# Side-chain substitutions in a minibinder against a phytase-family protein

The target is a protein of the esterase-like activity of phytase family, from Gammaproteobacteria.

Target sequence: GYLLPAEYANRRQNRGMEGLTITPDQKKLVGIMQSSMSNPDASVASSDLVRIILIDLQTKAISQYLYQQEADSKQHSNTAITALNSTDFLVAERDDDFYKDNLKAFKRVYKINLNAATDLEQVQPSSAMQQDVNLGLMIDGQTVEQYVLTAGWSGLAAHGILPVSKTLLVDLVERLDYPHDKVEGLWVIDEQHLAVINDDDYGFSETDGVLEQKYLDVDQSMIDSNTLYIMDGLDLTPSAE

Starting binder sequence: MIRIVYKFRMSSRHVRKMKRFKRRIIEKLLNGDDNTDKFSELIKQFLDFMKELAEFFKKNDGDYYGIIFS

Predicted structure:
């Protein structure tokens, strides 16, 4: 059967994989974690390092890549991914803020490319790096999630571990005044049109343990609802094959 | 010049169904599944659902043409 690498057992509660897609040739299943994992355990602080997994549906071969979030101290989620081809994808990255509460709410779609990124499964053992059956790639006795907290992305790069390339496709808040707290779905309709959708959570959110009606405006005149947005004017073609 | 050309409400059923397919696939990947044919069928159902949504949009393009932002 198909099985994720064992380190995915160390995903944070409710912060697991949500983005999932299949490449247009139907050969690869590709997933993205919402956020960094607590790998090997809960002592590992959150970071901007997120895993992308790619599974060959015929051979069951696994590839893993790293995505670097734009998050500072505020936690972001990667909640959707869609494929342009076998190496180029669109990824949603978002915070949980409504536009009405934060005019700089973060709701962005990035175009990413795997070609220069390191497939963690292909990293050869060395004196500094080993593949752990339970924890994945280890660098100086630390998981990738631990290592990035102390050595940063420059430390990873010094070991030849590079993230996916990443280019902003659209900032939904800045460009379109996107009012919702969530971005939960992406798909490419054609070379000219991208669809995005939120999740209204049945019209409720939780604040300090209390369920509240979700509103899109300060005056509470517009209740959040599941809304599909179709956009044009985007360059959705792959830059290279 | 990125712009919204279409905006319309979708039912919670469609959003939940999409999330349910993804959750089922991910759960099988986390726990393992000895039946490759059942996993492949789940993947096909997910793809068919996504195609259904895309065709729903195309079929209803004029009928859901309520608000255009440019």
């Amino acid at each position: 059967g198909y099985l994720l690498p064992a380190e995915y057992a160390n995903r944070r509660q409710n912060r697991g994989m949500e983005g999932l897609t299949i490449t247009p040739d139907q050969k690869k299943l590709v997933g993205i974690m919402q956020s960094s994992m607590s790998n090997p355990d809960a002592s590992v602080a959150s970071s901007d390092l997120v895993r992308i997994i790619l599974i060959d549906l015929q051979t069951k071969a696994i590839s893993q890549y790293l995505y670097q979030q734009e998050a500072d101290s505020k936690q972001h989620s990667n909640t959707a991914i869609t494929a342009l081809n076998s190496t180029d994808f669109l990824v949603a990255e978002r915070d949980d803020d409504f536009y009405k509460d934060n005019l700089k709410a973060f709701k962005r779609v990035y175009k990413i490319n795997l070609n220069a990124a390191t497939d963690l499964e292909q990293v050869q053992p060395s004196s500094a790096m080993q593949q752990d059956v339970n924890l994945g790639l280890m660098i100086d006795g630390q998981t990738v999630e631990q290592y990035v907290l102390t050595a940063g992305w420059s430390g990873l790069a010094a070991h030849g571990i590079l993230p996916v390339s990443k280019t902003l496709l659209v900032d939904l808040v800045e460009r379109l005044d996107y009012p919702h707290d969530k971005v939960e779905g992406l798909w490419v309709i054609d070379e000219q049109h991208l669809a995005v959708i939120n999740d209204d959570d049945y019209g409720f959110s939780e604040t300090d343990g209390v369920l509240e009606q979700k509103y899109l405006d300060v005056d509470q005149s517009m209740i959040d609802s599941n809304t599909l947005y179709i956009m044009d004017g985007l360059d959705l073609t792959p830059s290279a094959e | 010049m990125i712009r919204i050309v279409y905006k319309f409400r979708m039912s919670s059923r469609h959003v939940r169904k999409m999330k349910r397919f993804k959750r089922r696939i991910i759960e099988k990947l986390l726990n393992g599944d000895d039946n490759t044919d059942k996993f492949s069928e789940l993947i096909k159902q997910f793809l068919d659902f996504m195609k259904e949504l895309a065709e729903f949009f195309k079929k209803n393009d004029g009928d859901y043409y309520g608000i255009i932002f440019s």

All structures and outcomes here are computed predictions, and none comes from an assay.

1. The variant with binder Leu29 to Asn, Asp33 to Glu and Leu47 to Phe shows greatly reduced predicted binding. In the starting design, Leu29 of the first helix rests against target Tyr2, Leu4 and Ile55, Leu47 of the second helix meets target Ile22 and Gln26, and loop residue Asp33 has no regular partner. The variant cannot be placed reliably on the target. A polar amide in a hydrophobic patch is a plausible cause, although the substitutions are not separated. The starting design remains the running best.

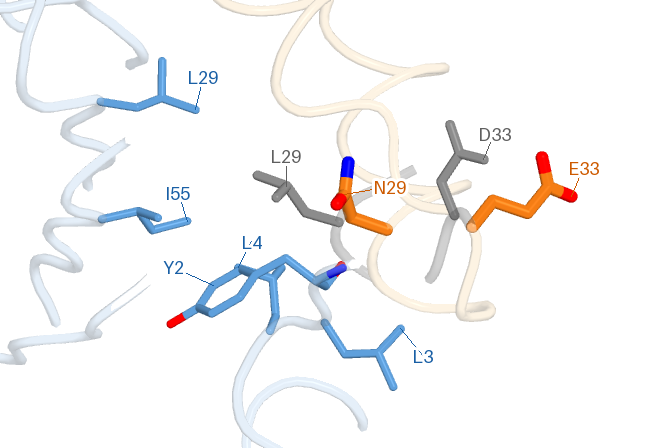
Leu29 to Asn and Asp33 to Glu near target Tyr2, Leu4 and Ile55, with old side chains gray, new ones orange and target residues blue. Here and below, any dashes link polar atoms that lie close in one sampled model; the text goes by what most predictions agree on, which may be fewer bonds.

2. Following Lys7 to Ile and Val15 to Phe, the binder is expected to bind about as tightly as the running best. Lys7, on the binder's strand, lies against target Thr227 and Tyr229, which isoleucine only grazes. In the first helix, Phe15 keeps valine's contact with target Asp199 and trades Asn226 for Glu184 and Ile197. The gains and losses may cancel, and neither substitution is kept.

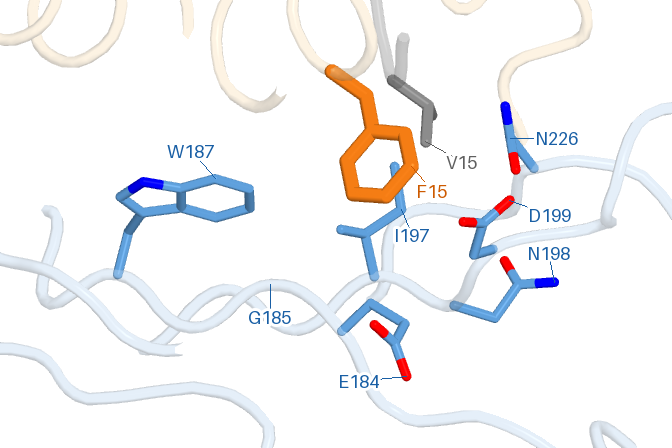
Val15 to Phe beside target Glu184, Ile197, Asp199 and Asn226.

3. In terms of predicted binding, Lys7 to Asn is neither a gain nor a loss. The shorter side chain gives up target Thr227 and Tyr229 and finds no lasting replacement, which suggests that these contacts contribute little. Lysine stays.

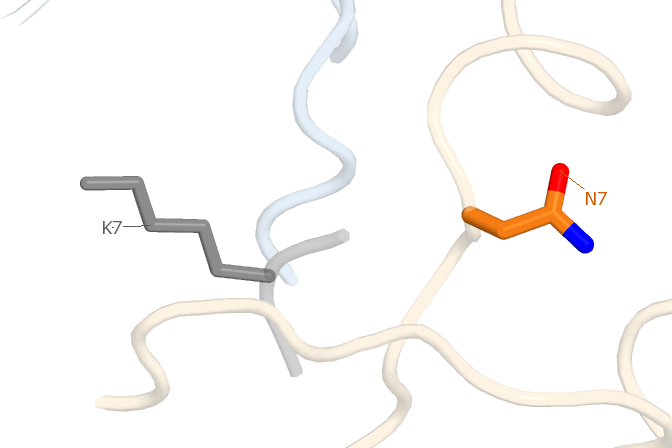
Lys7 to Asn, with the old binder laid onto the new pose and no target residue near enough to draw.

4. If Ile25 to Lys, Leu30 to Phe and Leu53 to Ile were made together, binding would probably be severely compromised. Binder Ile25 covers target Leu20, Leu30 meets target Leu4 and Arg11, and Leu53 leans on target Trp187. No trustworthy complex emerges for the variant. A charge against Leu20 could be costly, but the other substitutions may contribute, and all are discarded.

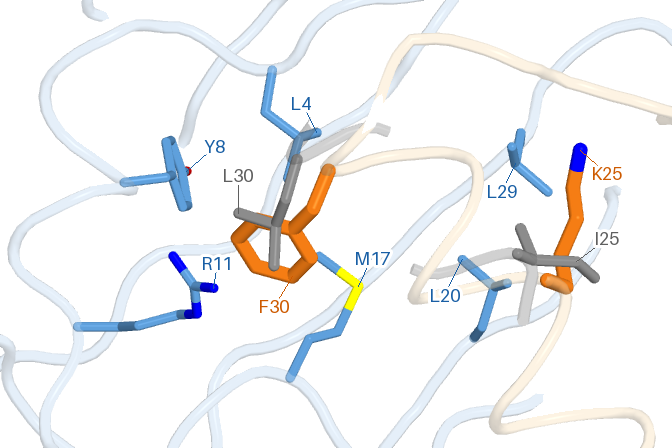
Leu30 to Phe and Ile25 to Lys near target Leu4, Arg11, Met17 and Leu20.

5. The complex formed with the binder bearing Leu30 to Tyr is likely tighter than with the running best. Tyrosine preserves the packing of this first-helix position against target Leu4 and Arg11 and adds a hydrogen bond to the backbone of target Met17. The site appears to suit a ring with a polar tip, a feature phenylalanine lacks. This variant becomes the running best.

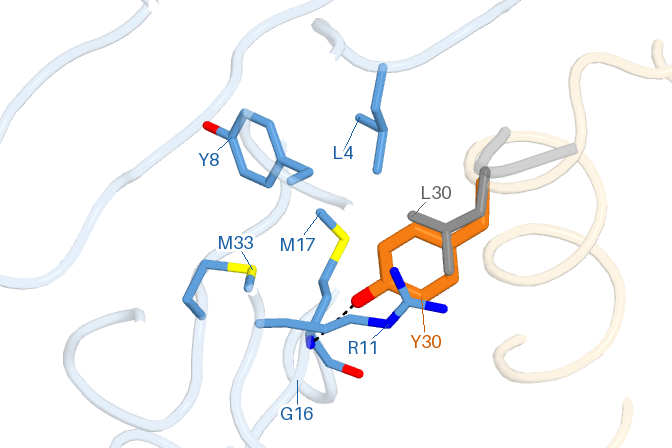
Leu30 to Tyr among target Leu4, Tyr8, Arg11 and Met17.

6. The change of Tyr6 to Trp with Lys58 to Trp is predicted to be neutral for binding. Strand position 6 keeps its main-chain hydrogen bond to target Ile230, and the larger ring now packs against that residue. In the second helix, Trp58 loses lysine's contact with target Ile189, as does the neighboring binder Phe57. The added bulk brings no net benefit and is not retained.

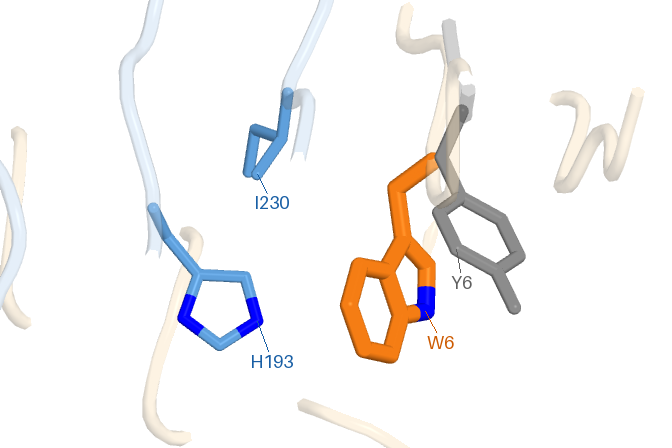
Tyr6 to Trp beside target His193 and Ile230.

7. The variant with Tyr6 to Phe and Leu29 to Gln shows sharply reduced predicted binding. Its position on the target is too uncertain for new contacts to be read. Position 6 bonds to target Ile230 through its backbone and has already accepted another aromatic residue, so suspicion falls on Gln29. As in variant 1, an amide replaces the leucine facing target Tyr2, Leu4 and Ile55, though again in company. The running best stands.

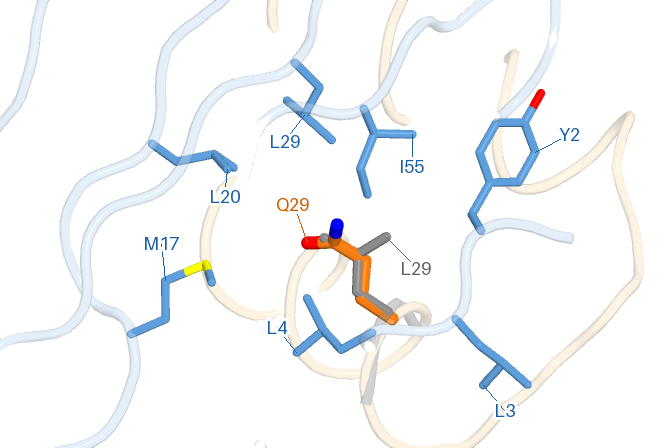
Leu29 to Gln near target Tyr2, Leu4, Met17 and Ile55.

8. Following Arg3 to Glu, Lys7 to Leu and Asp33 to Pro, the binder should bind about as tightly as the running best. Loop residue Arg3 lies against target Asp232, whereas Glu3 forms a backbone hydrogen bond with it. Leu7 reproduces lysine's packing on target Thr227 and Tyr229, and Pro33 newly reaches target Leu3. Elsewhere, binder Met10 and Met18 lose target Leu228 and Trp187, respectively, perhaps offsetting any gain. None of the substitutions is kept.

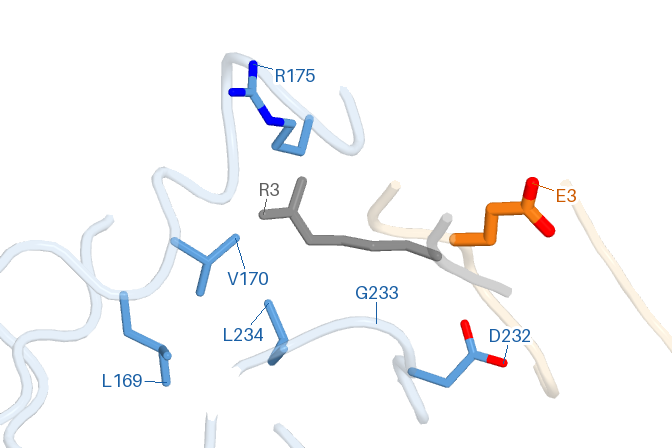
Arg3 to Glu near target Arg175 and Asp232.

9. For predicted binding, Val5 to Asp is neither an advance nor a setback. In the running best, this loop valine only brushes target Ile230. Aspartate forms a salt bridge with target Arg175, packs against Leu176 and Met231, and hydrogen bonds to the backbone of Asp232. The cost of stripping water from a carboxylate may cancel these attractive contacts, and binder Arg3 also loses its packing on target Asp232. The substitution is not adopted here.

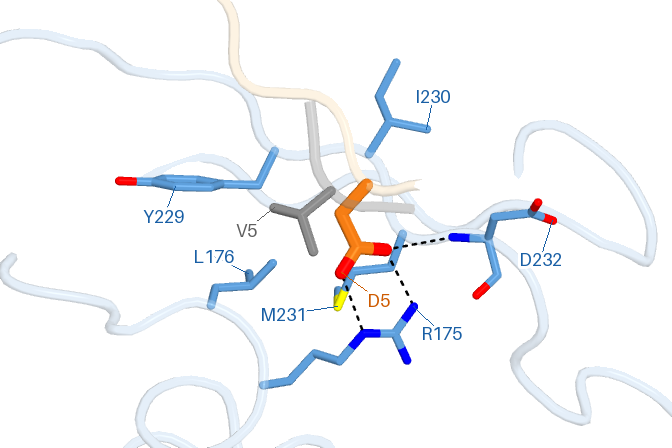
Val5 to Asp among target Arg175, Leu176, Met231 and Asp232.

10. If Asn31 to Ser and Ala54 to Gly were made, binding would probably be improved. Asn31, in the first helix, lightly touches target Leu3, while serine has no consistent partner. In the second helix, a marginal contact of Ala54 with target Ile189 gives way to an equally faint one between Gly54 and target Trp187. Binder Ile2 gains target Met231 and binder Phe39 gains target Leu57, so smaller side chains may let the binder settle differently, but the local contacts do not explain the result. Both substitutions enter the running best.

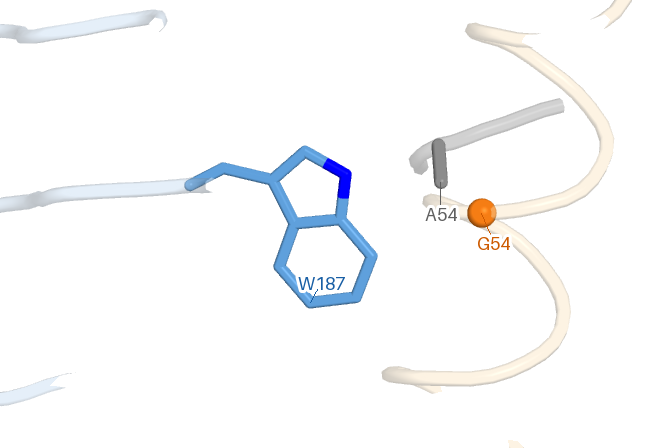
Ala54 to Gly beside target Trp187.

11. The complex with the binder bearing Arg9 to His is likely no different in strength from that with the running best. At this strand position, packing against target Ser225 is exchanged for a hydrogen bond to it. Either interaction seems to serve, and arginine stays.

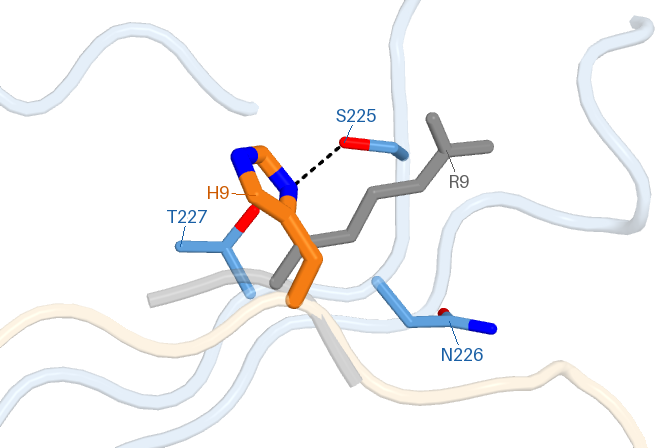
Arg9 to His near target Ser225, Asn226 and Thr227.

12. The Ile2 to Val change is computed to be neutral for binding. The smaller residue, in the binder's N-terminal loop, keeps target Val170 and Leu234 but no longer reaches Arg175 or Met231. That extra reach appears dispensable, and the running best is unchanged.

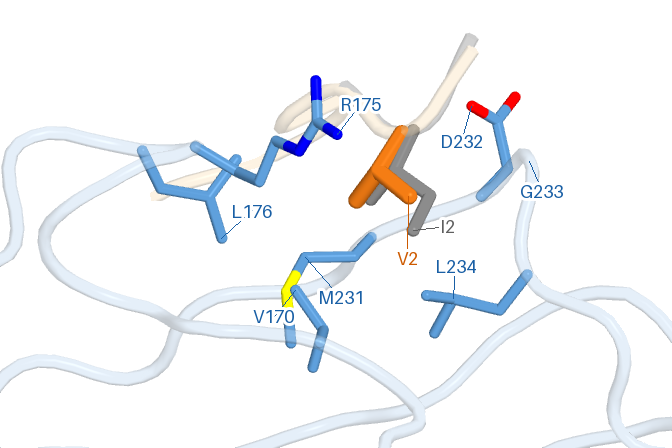
Ile2 to Val near target Val170, Arg175, Met231 and Leu234.

13. The variant with Val15 to Phe and Asp34 to Ala shows essentially unchanged predicted binding. Phe15 leaves target Asn226 and spreads over Glu184, Gly185, Ile197 and Asp199, while loop residue 34 loses target Gly1. As in variant 2, the ring fits without net gain, possibly because much of the surface it covers is acidic. Neither substitution is carried forward.

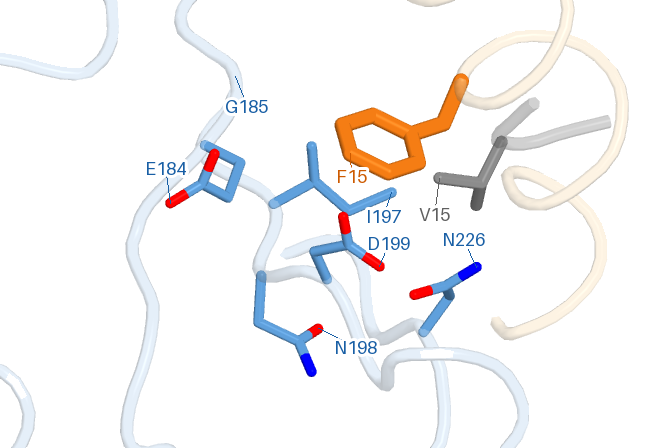
Val15 to Phe beside target Glu184, Gly185, Ile197 and Asp199.

14. Following Val5 to Asp, Met10 to Ile and Ser40 to Asp, the binder is predicted to bind more tightly. Asp5 gives up valine's contacts with target Ile230 and repeats the interactions of variant 9, including the salt bridge to target Arg175. Ile10, in the loop after the strand, retains methionine's packing on target Ile197 and Leu228 and its backbone bond to Asn226, and adds packing on Asn226 and Thr227. In the second helix, previously unengaged position 40 forms a salt bridge with target Lys60. Asp5 alone was neutral in an earlier design, so the gain may come from the other substitutions or from the combination. All three pass into the running best.

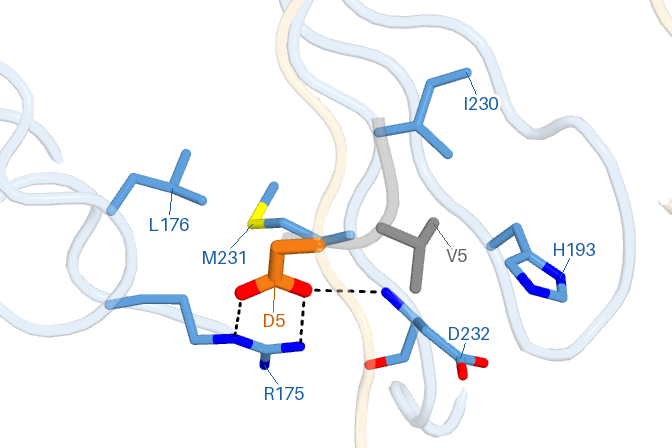
Val5 to Asp near target Arg175, Leu176, Met231 and Asp232.

15. In terms of predicted binding, Ile4 to Val with Ile25 to Glu is a large step backward. Loop residue Ile4 now only skims target Ile230 and Asp232, whereas Ile25 still covers target Leu20. The variant yields no dependable binding geometry. Together with variant 4, this suggests that neither charge suits position 25, although neither is tested alone. Both isoleucines stay.

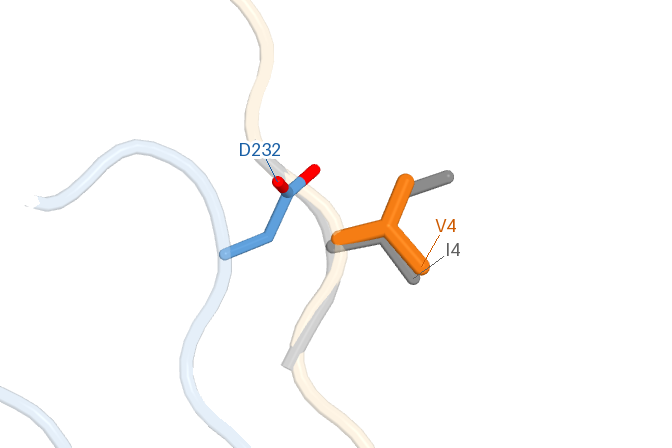
Ile4 to Val beside target Asp232.

16. If Phe57 to Val were made, binding would probably be compromised. From the second helix, phenylalanine spans target Trp187, Ile189 and Leu228. Valine keeps the latter two and picks up Ile230, but loses Trp187. The hydrophobic patch seems to need the size or aromatic face of the ring, and phenylalanine is retained.

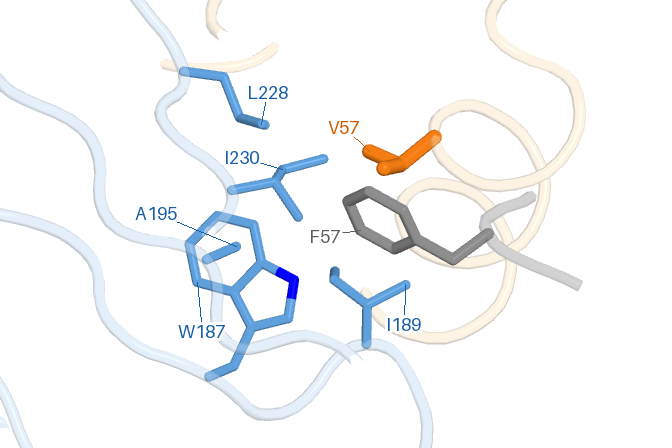
Phe57 to Val among target Trp187, Ile189, Leu228 and Ile230.

17. The complex with the binder bearing Met18 to Leu and Met50 to Asp is likely looser than with the running best. Met18, in the first helix, reaches target Gly185 and Ile197, and leucine holds neither. Met50, in the second, lies on target Ile22 and Trp187, whereas aspartate barely meets Trp187. Binder Lys19 also loses its salt bridge to target Glu184. Lost nonpolar packing at either site, or a charge beside the tryptophan, could account for the decline. Both methionines stay.

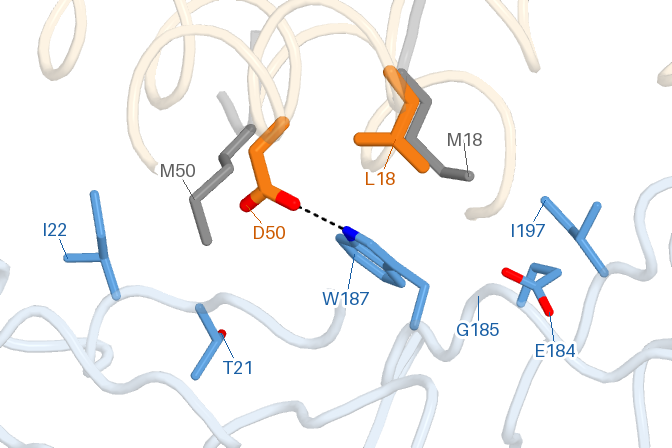
Met18 to Leu and Met50 to Asp near target Ile22, Gly185, Trp187 and Ile197.

18. The change of Ile2 to Arg with Arg9 to Leu is expected to be neutral for binding. Ile2 by now only grazes target Asp232, and arginine finds no stable partner. Leu9 replaces packing on target Ser225 with glancing contacts along Ser225, Asn226 and Thr227. Both positions again appear permissive, and neither substitution is kept.

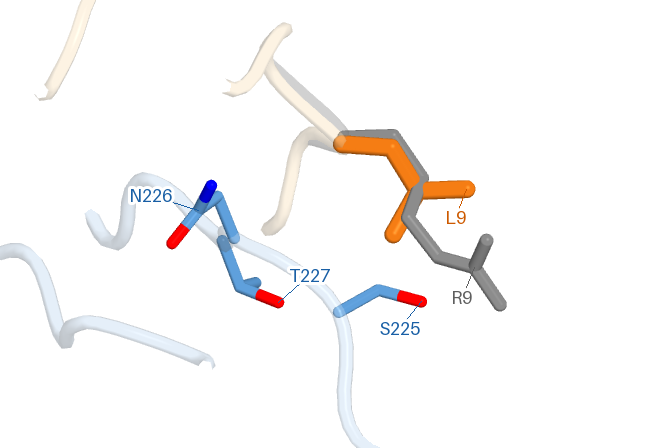
Arg9 to Leu near target Ser225, Asn226 and Thr227.

The best design overall is variant 14, which carries Val5 to Asp, Met10 to Ile, Leu30 to Tyr, Asn31 to Ser, Ser40 to Asp and Ala54 to Gly. Its interface is modelled with confidence, and its predicted binding is far better than that of the starting design.

Final binder sequence: MIRIDYKFRISSRHVRKMKRFKRRIIEKLYSGDDNTDKFDELIKQFLDFMKELGEFFKKNDGDYYGIIFS

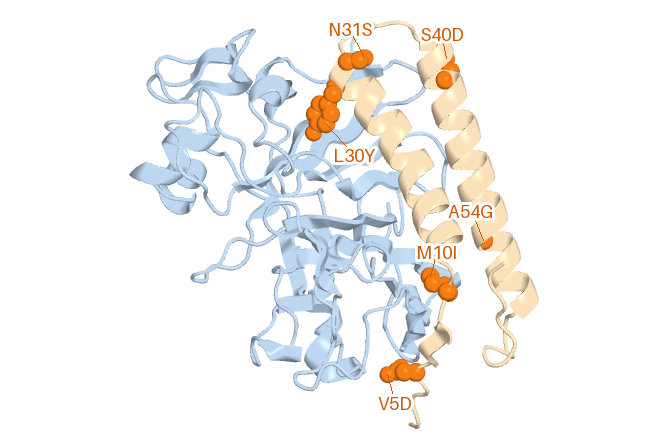
The whole final complex, with the target pale blue, the binder pale orange and side chains that differ from the start as orange spheres.

The predictions favor a binder that pairs a strand with the target and lays two helices over its hydrophobic surface. Binder residues 6, 8 and 10 make backbone hydrogen bonds to target Ile230, Leu228 and Asn226. The helices appear to need nonpolar side chains: Ile25 on target Leu20, Leu29 on target Leu4 and Ile55, Met18 on target Ile197, Met50 on target Ile22 and Trp187, and a large ring at position 57 across target Trp187, Ile189 and Leu228. Only tyrosine at position 30, with its hydrogen bond to target Met17, improves the prediction as a single substitution.

Around this core, the favored design matches charges, setting binder Lys19 against target Glu184 and Asp199, Asp5 against target Arg175, and Asp40 against target Lys60. The aspartates and Ile10 are supported only as a group, as are the small residues at 31 and 54. Binder positions 2, 7, 9 and 15 accept the alternatives tried without evident benefit. The predictions argue against shrinking Phe57 and, on evidence from combined substitutions, against charges at positions 25 and 50 or polar amides at position 29.